# Fitting a nanobody to an ArnR1-like winged helix-turn-helix protein

A histidine juts from a helix in the middle of this site, offering a ring that a binder can both lean against and hydrogen-bond to. It belongs to an ArnR1-like winged helix-turn-helix domain-containing protein, the target of the nanobody examined here. All structures and binding effects below are computed, and only experiments could confirm them.

Target sequence: MLQLKEKLHLILKCISTDSMAKLKDMDRTLPLIEHLLFHGFIKELQDEYQEKKYEITDKGIKMLKNIEK

Starting nanobody: QVQLQESGGGLVQPGGSLRLSCAASGTISSFGIYGWYRQAPGKERELVASIINGISSAYAESVEGRFTISRDNVKNTLYLQMNSLKPEDTAMYYCRDVLYMSWGQGTQVTVSS

In silico complex, binder last:
Amino acid sequence: MLQLKEKLHLILKCISTDSMAKLKDMDRTLPLIEHLLFHGFIKELQDEYQEKKYEITDKGIKMLKNIEK
Amino acid sequence: QVQLQESGGGLVQPGGSLRLSCAASGTISSFGIYGWYRQAPGKERELVASIINGISSAYAESVEGRFTISRDNVKNTLYLQMNSLKPEDTAMYYCRDVLYMSWGQGTQVTVSS
């Protein structure tokens, strides 16, 4: 069973490298995105192209480095 | 499947405190991300507290400083300590494991004189 830290690392890495296709199961992904936004680890980009995109924040980057060590 | 059951709600005066519990049966979530939501009459369900186990806790602005989310990994139980309760905190409270799509029955919190 993967540890929580390893799964968070994968998800945040996928967001930071714009590799969201690796996060399949959208029904389970939406609640996770909600909570990552709530913690301030990612932010939703408001762009004029009407596409929902997310970006890792400085707080998210710091948490990612802590997980890696 | 995990079954979630909320408890600990009740009627309390403004300024009072309650501790909600959320017991889980079955398989523990591999993500370890949990939340408390609430729904007042005529309003949408809102996320008020979230914990990423061993990493981070976060709160809605309306409850920050008054509510504390925690988890007992041995008992597999999620808690919400609610202090300095206000009438606007009156709602049905629900817990959720982020990976599970079902909701429990909820526990009613009523803050009134």
């Amino acid at each position: 069973m993967l540890q929580l830290k390893e799964k968070l690392h994968l998800i945040l890495k996928c967001i930071s490298t714009d590799s969201m296709a690796k996060l399949k199961d959208m029904d389970r992904t939406l609640p996770l995105i909600e909570h990552l936004l709530f913690h301030g680890f990612i932010k939703e980009l408001q762009d004029e192209y009407q596409e929902k995109k997310y970006e890792i924040t400085d707080k998210g980057i710091k948490m990612l480095k802590n997980i890696e060590k | 499947q995990v079954q979630l059951q909320e408890s600990g709600g009740g009627l309390v005066q403004p300024g009072g405190s309650l501790r909600l519990s959320c017991a889980a049966s079955g398989t523990i979530s591999s993500f370890g991300i949990y939340g408390w939501y609430r729904q007042a009459p005529g309003k949408e369900r809102e996320l008020v507290a979230s914990i990423i186990n061993g990493i981070s806790s976060a709160y809605a602005e309306s409850v920050e400083g008054r509510f504390t989310i925690s988890r007992d990994n041995v008992k597999n139980t999620l808690y919400l300590q609610m202090n300095s309760l206000k009438p606007e905190d009156t709602a049905m409270y629900y817990c959720r494991d982020v990976l599970y799509m079902s909701w429990g029955q909820g526990t009613q919190v009523t803050v009134s004189s």

Residues are numbered sequentially along each chain, not by an antibody scheme. The histidine is target H35, with F38 and H39 a turn farther along. Each design adds mutations to the parent, meaning the best design so far.

## G32Y and V98G

In the binder, CDR1's G32 grazes target L4, while CDR3's V98 rests against target P31, L32 and H35. What happens when the first becomes tyrosine and the second glycine?

Predicted affinity is about unchanged, and the parent stays. Y32 reaches target L4, K5 and L8, but G98 makes little contact and binder F31 loses most of its partners. The gains and losses may cancel.

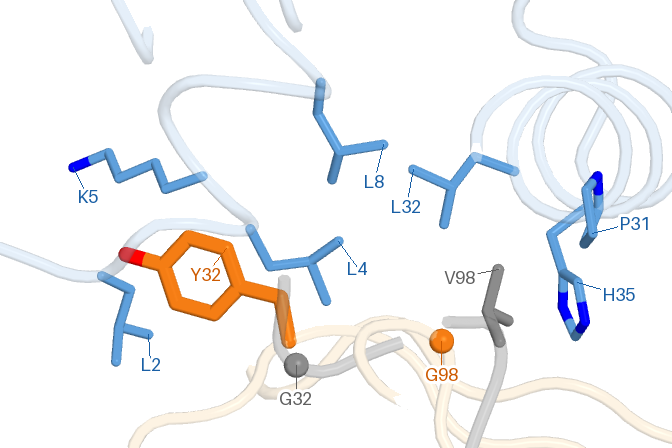
G32Y and V98G near target L4, L8 and H35, with old side chains gray, new ones orange and target residues blue. Throughout, dashed lines are the polar contacts of just the one model drawn; the discussion ignores those that don't recur across predictions.

## F31M and N53T

F31 in CDR1 lies against target L4, K7, I11 and L32, and N53 in CDR2 just brushes target L4. How do methionine and threonine fare in their places?

This design is predicted to bind better and becomes the parent. M31 settles against target L4 and K5, T53 has no lasting contact, and binder I33, S56 and M101 gain packing on target L4, H39 and R28, respectively. Flexible methionine may let its neighbors seat more closely, though neither mutation is tested alone.

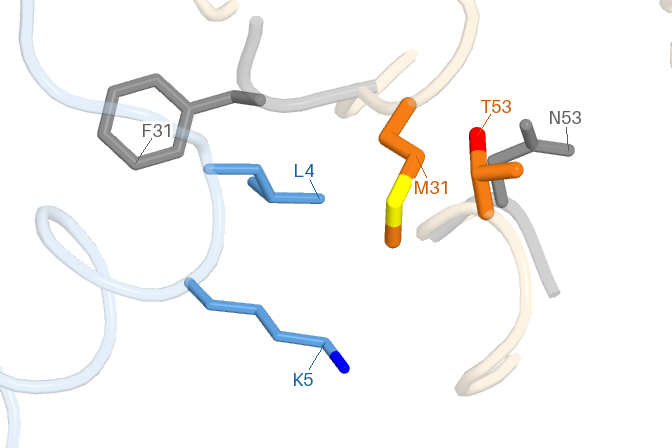
F31M and N53T beside target L4 and K5, with the old binder laid onto the new pose.

## L99S

L99 in CDR3 touches target L4, and its backbone hydrogen-bonds to target R28. Can a small, polar serine do that job?

Predicted affinity decreases, so leucine stays. S99 holds no steady contact, which suggests that a nonpolar side chain helps keep this loop against the target.

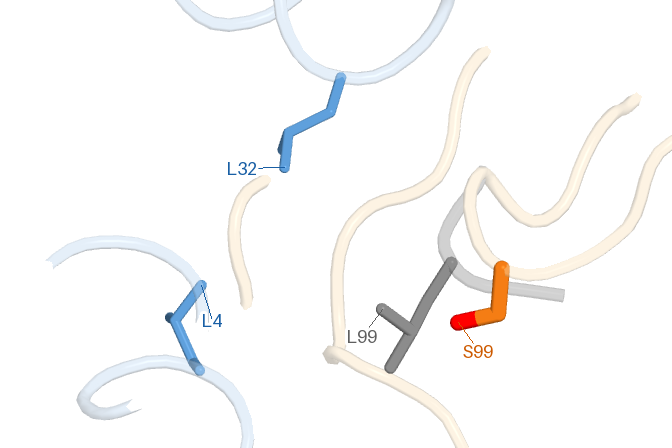
L99S with target L4 and L32.

## S50M

S50 in CDR2 hydrogen-bonds to target H35 and H39 and sits against F38 and H39. What does a longer, nonpolar methionine do here?

The design is a far poorer predicted binder and is dropped. No reliable pose emerges. Methionine lacks the hydroxyl and probably needs more room than these rings leave.

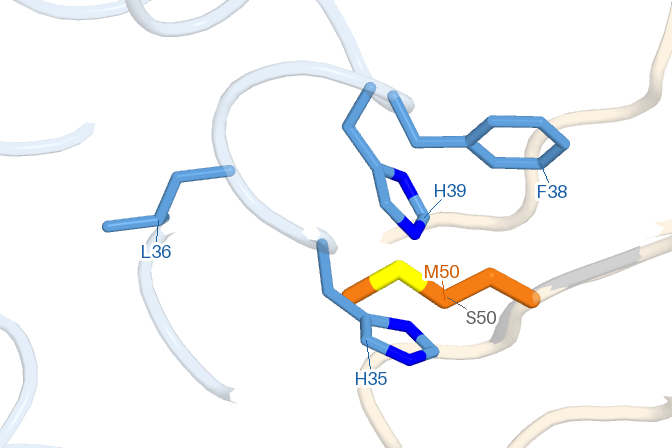
S50M laid onto the parent's pose, among target H35, F38 and H39.

## I33L

I33 in CDR1 contacts target L4 and H35. Does it matter if leucine moves the side chain's branch one carbon outward?

Predicted affinity increases, and I33L is carried forward. L33 touches the same target residues, and some packing elsewhere is lost, so the contacts do not explain the gain. Leucine's shape may simply fit with less strain.

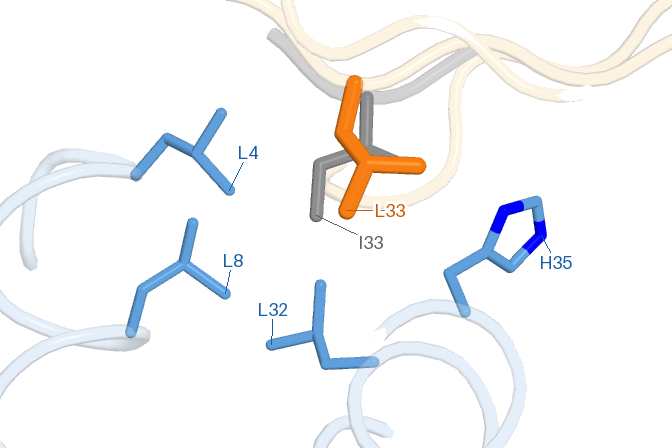
I33L among target L4, L8, L32 and H35.

## Y59L and R96E

Binder Y59 in CDR2 skims target F38, and R96 in CDR3 leans on target P31. What follows from leucine at the first and a charge reversal at the second?

The design scores far below the parent and is set aside. The pose shifts: E96 hydrogen-bonds to target H35, L59 has no stable contact, and binder Y37 loses its hydrogen bonds to target E34 and H35. Glutamate may compete for the histidine, but the two mutations are not separated here.

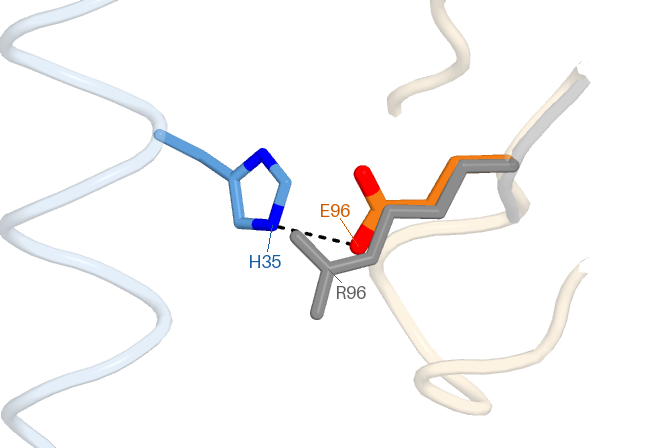
R96E and target H35, with the old binder laid onto the new pose.

## L33F

Binder L33 lies against target L4 and H35. How does an aromatic ring suit that spot?

It is predicted to bind far worse, and leucine remains. F33 keeps both partners and adds target L32, while binder M31 and Y100 lose target K5 and M1, respectively. The ring may be bulky enough to disturb its neighbors, so an added contact need not mean a better fit.

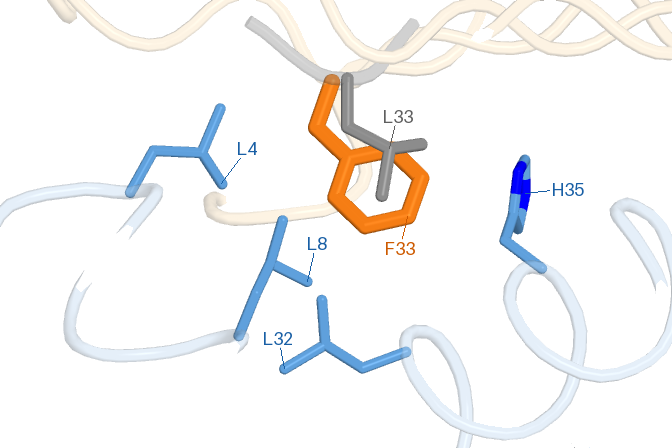
L33F among target L4, L8, L32 and H35.

## Y59N and R96M

Binder Y59 still grazes target F38, and R96 still meets target P31. What if both take uncharged replacements, asparagine and methionine?

Predicted affinity decreases sharply, and neither is kept. Neither new residue contacts the target steadily, the pose moves, and binder Y37 again loses its hydrogen bonds. With no glutamate to blame, the loss of arginine becomes a suspect, though Y59 also changes both times.

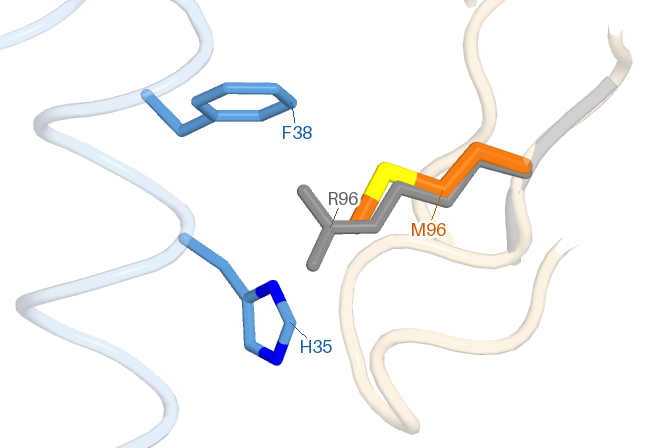
R96M near target H35 and F38, with the old binder laid onto the new pose.

## G32A and L99F

Binder G32 only brushes target L4, while L99 now rests on target L4 and K7. What comes of enlarging them to alanine and phenylalanine?

The result is a better predicted binder and the new parent. A32 still makes little contact, whereas F99 spreads over target Q3, L4 and K7 and forms a backbone hydrogen bond to R28. A broader nonpolar surface at 99 plausibly helps, consistent with the serine result, but alanine could contribute by steadying CDR1.

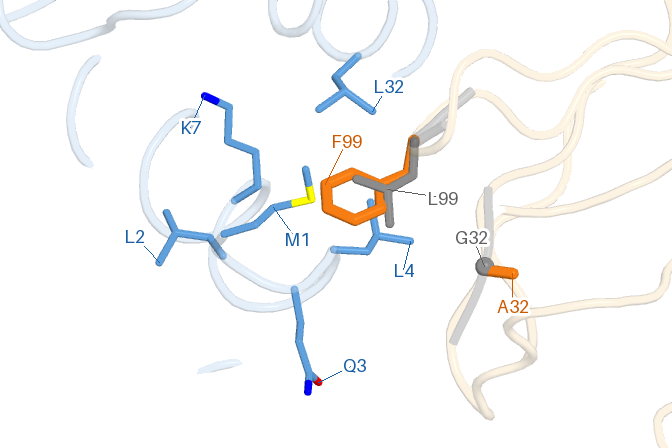
G32A and L99F near target Q3, L4, K7 and L32.

## R96Q

In this parent, R96 hardly reaches target P31. Can glutamine, polar but neutral, stand in?

The design is predicted to bind far worse, with no dependable pose, and arginine stays. This mutation isolates position 96, whose slight contact does not explain its importance. Arginine may support the shape of CDR3 or supply a favorable charge.

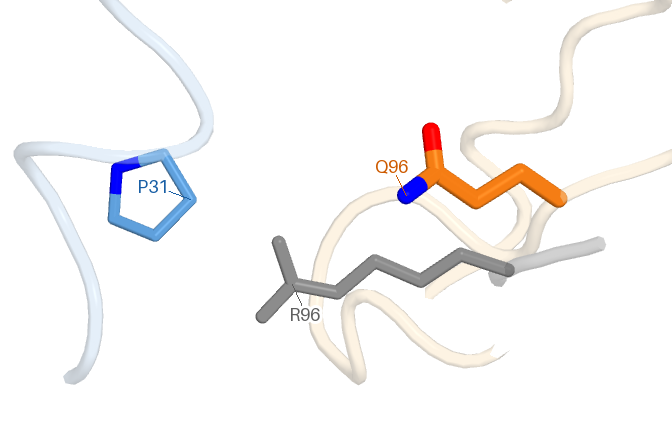
R96Q beside target P31.

## A58F

A58 in CDR2 sits against target F38 and H39. How does phenylalanine fare beside those two rings?

It scores far below the parent and is discarded. The complex cannot be modelled with confidence. The likely cause is crowding in a space that accommodates a methyl group.

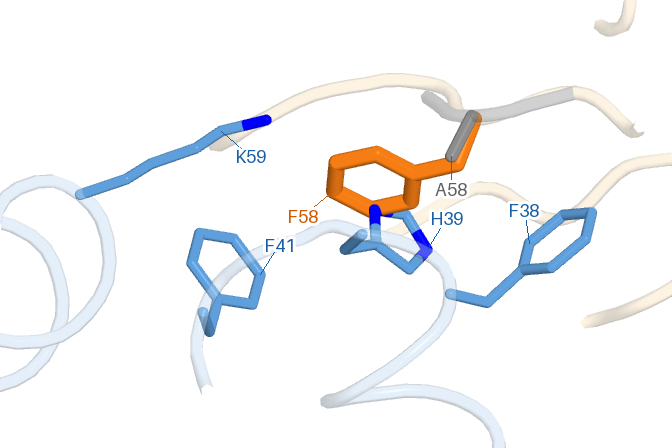
A58F laid onto the parent's pose, near target F38, H39, F41 and K59.

## M101S

M101 in CDR3 lies along target R28. What is the effect of shortening it to serine?

Predicted binding holds about level, and the parent is retained. S101 has no persistent contact, so methionine's packing here appears to contribute little.

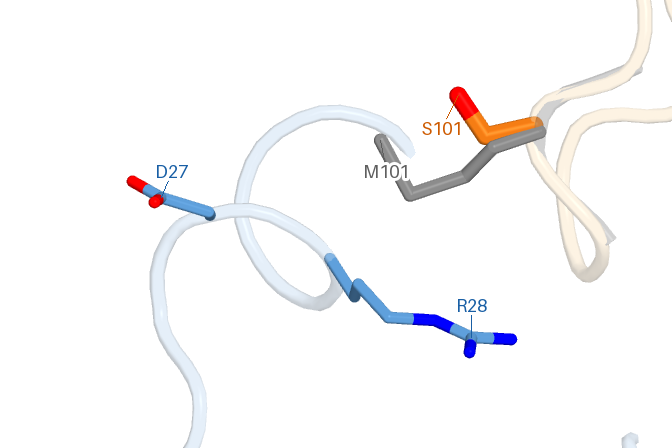
M101S with target D27 and R28.

## S56N and Y59L

S56 in CDR2 hydrogen-bonds to target H39 and touches H39 and F41, while binder Y59 skims target F38. How do asparagine and leucine compare?

The design scores about the same as the parent, which stays. N56 preserves the hydrogen bond and the contact with target F41, and L59 grazes target F38. Since Y59L is tolerated here, R96E probably drives the earlier decrease.

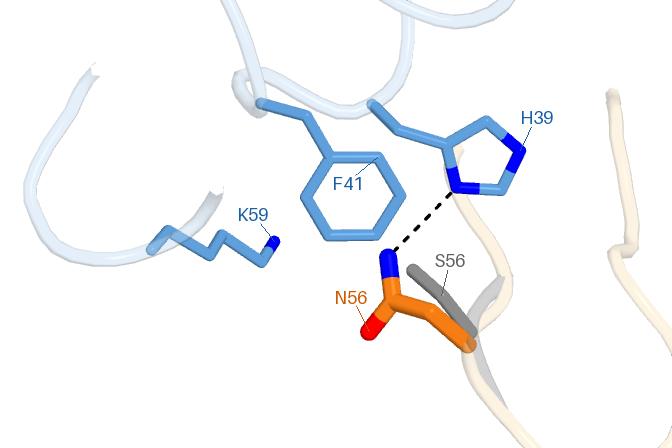
S56N near target H39, F41 and K59.

## L33A and A58D

Binder L33 contacts target L4 and H35, and A58 contacts target F38 and H39. What happens when the first shrinks to alanine and the second becomes a charged aspartate?

Predicted affinity decreases greatly, and both mutations are left behind. D58 keeps its packing and forms a salt bridge with target K59, but A33 scarcely reaches target L4. A gap at 33, the cost of partly burying a charge at 58, or both may outweigh the salt bridge.

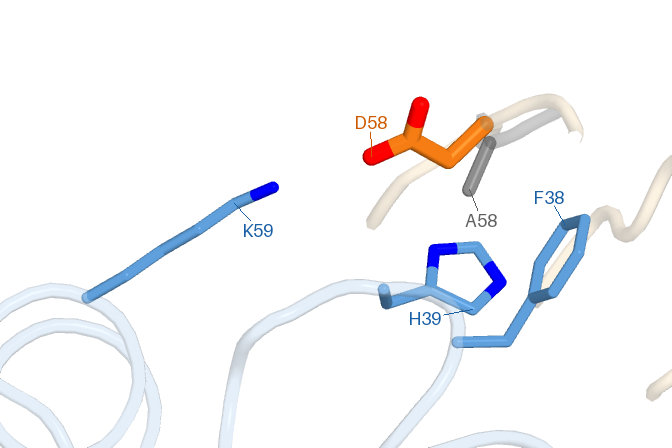
A58D with target F38, H39 and K59.

## Y59F

Binder Y59 makes only glancing contact with target F38. Does removing its hydroxyl change anything?

Predicted affinity hardly moves, so tyrosine stays. F59 brushes the same target ring, suggesting that the hydroxyl adds little.

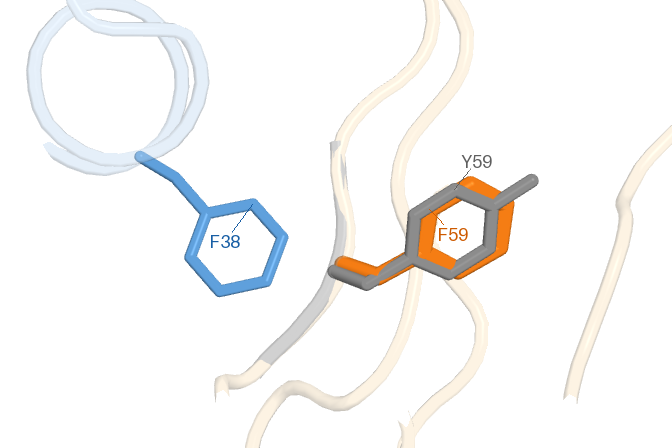
Y59F beside target F38.

## I52E and S57Y

In CDR2, I52 nestles against target H39, F41 and M63, while S57 just reaches target H39. How does the site receive glutamate and tyrosine?

This is a far poorer predicted binder, without a trustworthy pose, and it is not kept. A charge on a largely nonpolar patch is a likely cause, although tyrosine's bulk could also interfere.

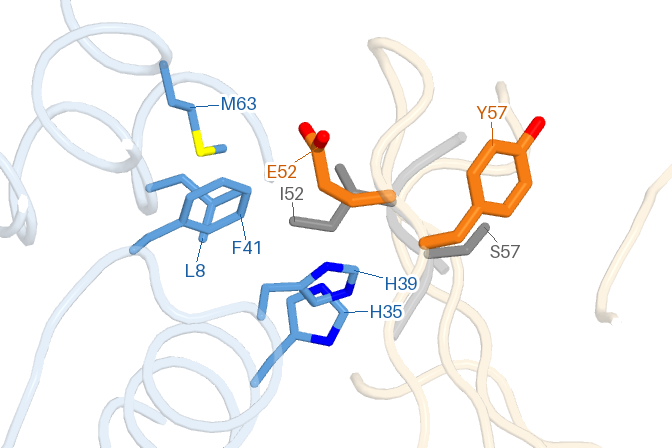
I52E and S57Y near target H39, F41 and M63.

## I52T and Y100H

Binder I52 covers target H39, F41 and M63, and Y100 in CDR3 grazes target R28. What do threonine and histidine make of these positions?

The design is predicted to bind worse, leaving the parent in place. T52 only skims its patch, while H100 remains as marginal as the tyrosine. Lost packing at 52 is the likelier explanation, though it is not isolated.

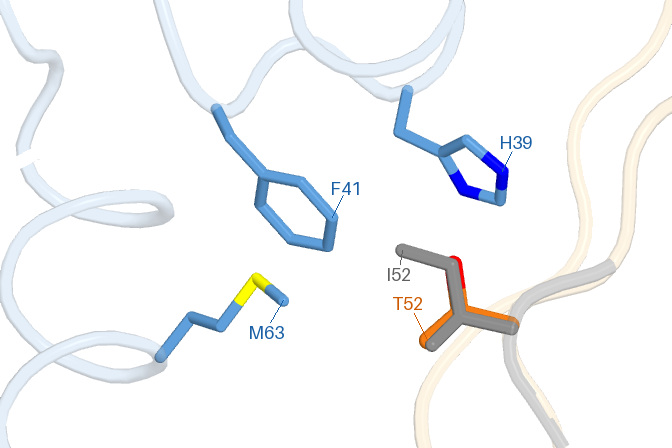
I52T with target H39, F41 and M63.

## I52L and Y59F

Binder I52 meets that same patch, and Y59 lightly touches target F38. What if they become their close relatives, leucine and phenylalanine?

Predicted binding is much the same, and the parent stands. L52 keeps target F41 and M63 and trades H39 for L8, while F59 remains peripheral. Position 52 seems to need nonpolar bulk more than a particular branching.

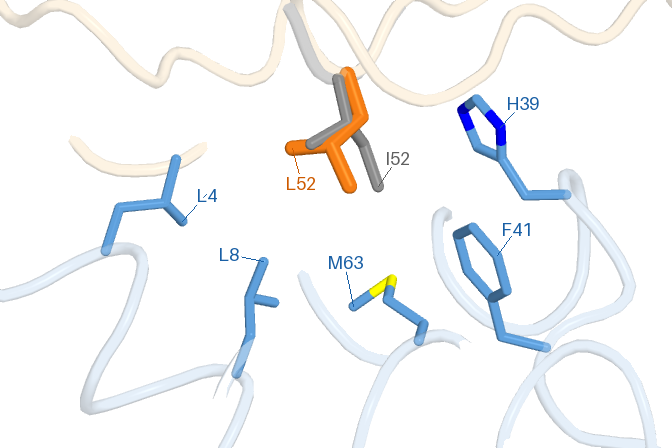
I52L among target L8, H39, F41 and M63.

## S56A and Y59E

Binder S56 hydrogen-bonds to target H39 and rests on H39 and F41, while Y59 brushes target F38. What results from alanine at 56 and glutamate at 59?

The design scores about level with the parent and does not replace it. A56 loses the hydrogen bond, and both new residues make only faint contact. That bond appears dispensable, unless glutamate compensates for it.

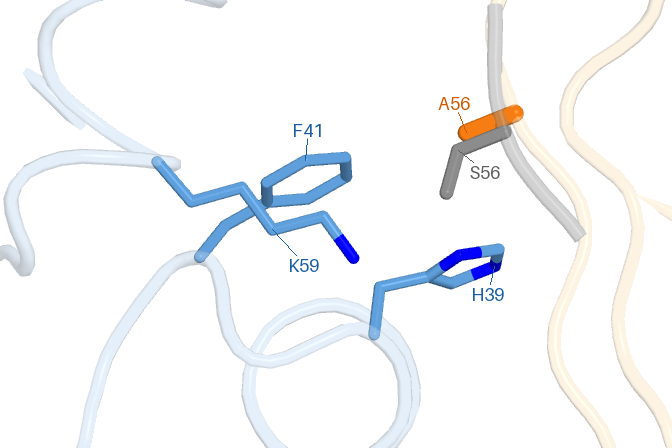
S56A near target H39, F41 and K59.

## What this target wants from a binder

The best design carries F31M, G32A, I33L, N53T and L99F. It is predicted to bind far better than the starting nanobody, and its interface is modelled with confidence.

Final nanobody: QVQLQESGGGLVQPGGSLRLSCAASGTISSMALYGWYRQAPGKERELVASIITGISSAYAESVEGRFTISRDNVKNTLYLQMNSLKPEDTAMYYCRDVFYMSWGQGTQVTVSS

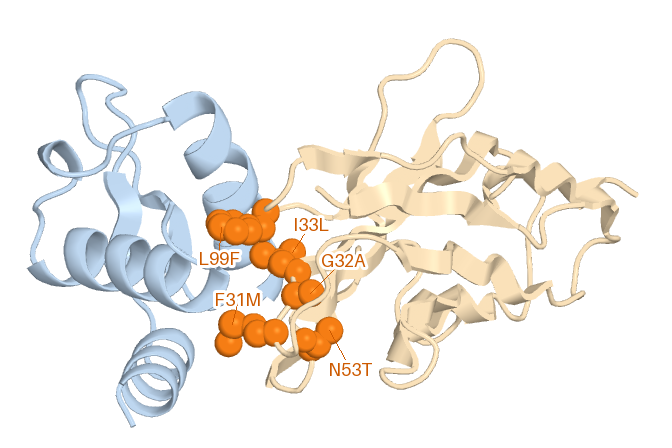
The whole final complex, with the target pale blue, the binder pale orange and side chains that differ from the start as orange spheres.

Against the target helix bearing H35, F38 and H39, the predictions favor small binder residues: a hydrogen-bonding serine at 50 and alanine at 58. Framework residues Y37, L47 and A60, with V98 in CDR3, complete this face.

Around target L4, they favor nonpolar side chains of suitable size: leucine at binder position 33 and, each introduced alongside another mutation, methionine at 31 and phenylalanine at 99. Target F41 and M63 are best served by isoleucine or leucine at binder position 52. The predictions also favor keeping binder R96 despite its slight contact, whereas positions 56, 59 and 101 appear more forgiving.

They disfavor bulk at binder positions 50 and 58, a ring at 33, serine at 99 and, probably, polar residues at 52. On this surface, a side chain's fit seems to matter more to predicted affinity than an added contact or salt bridge.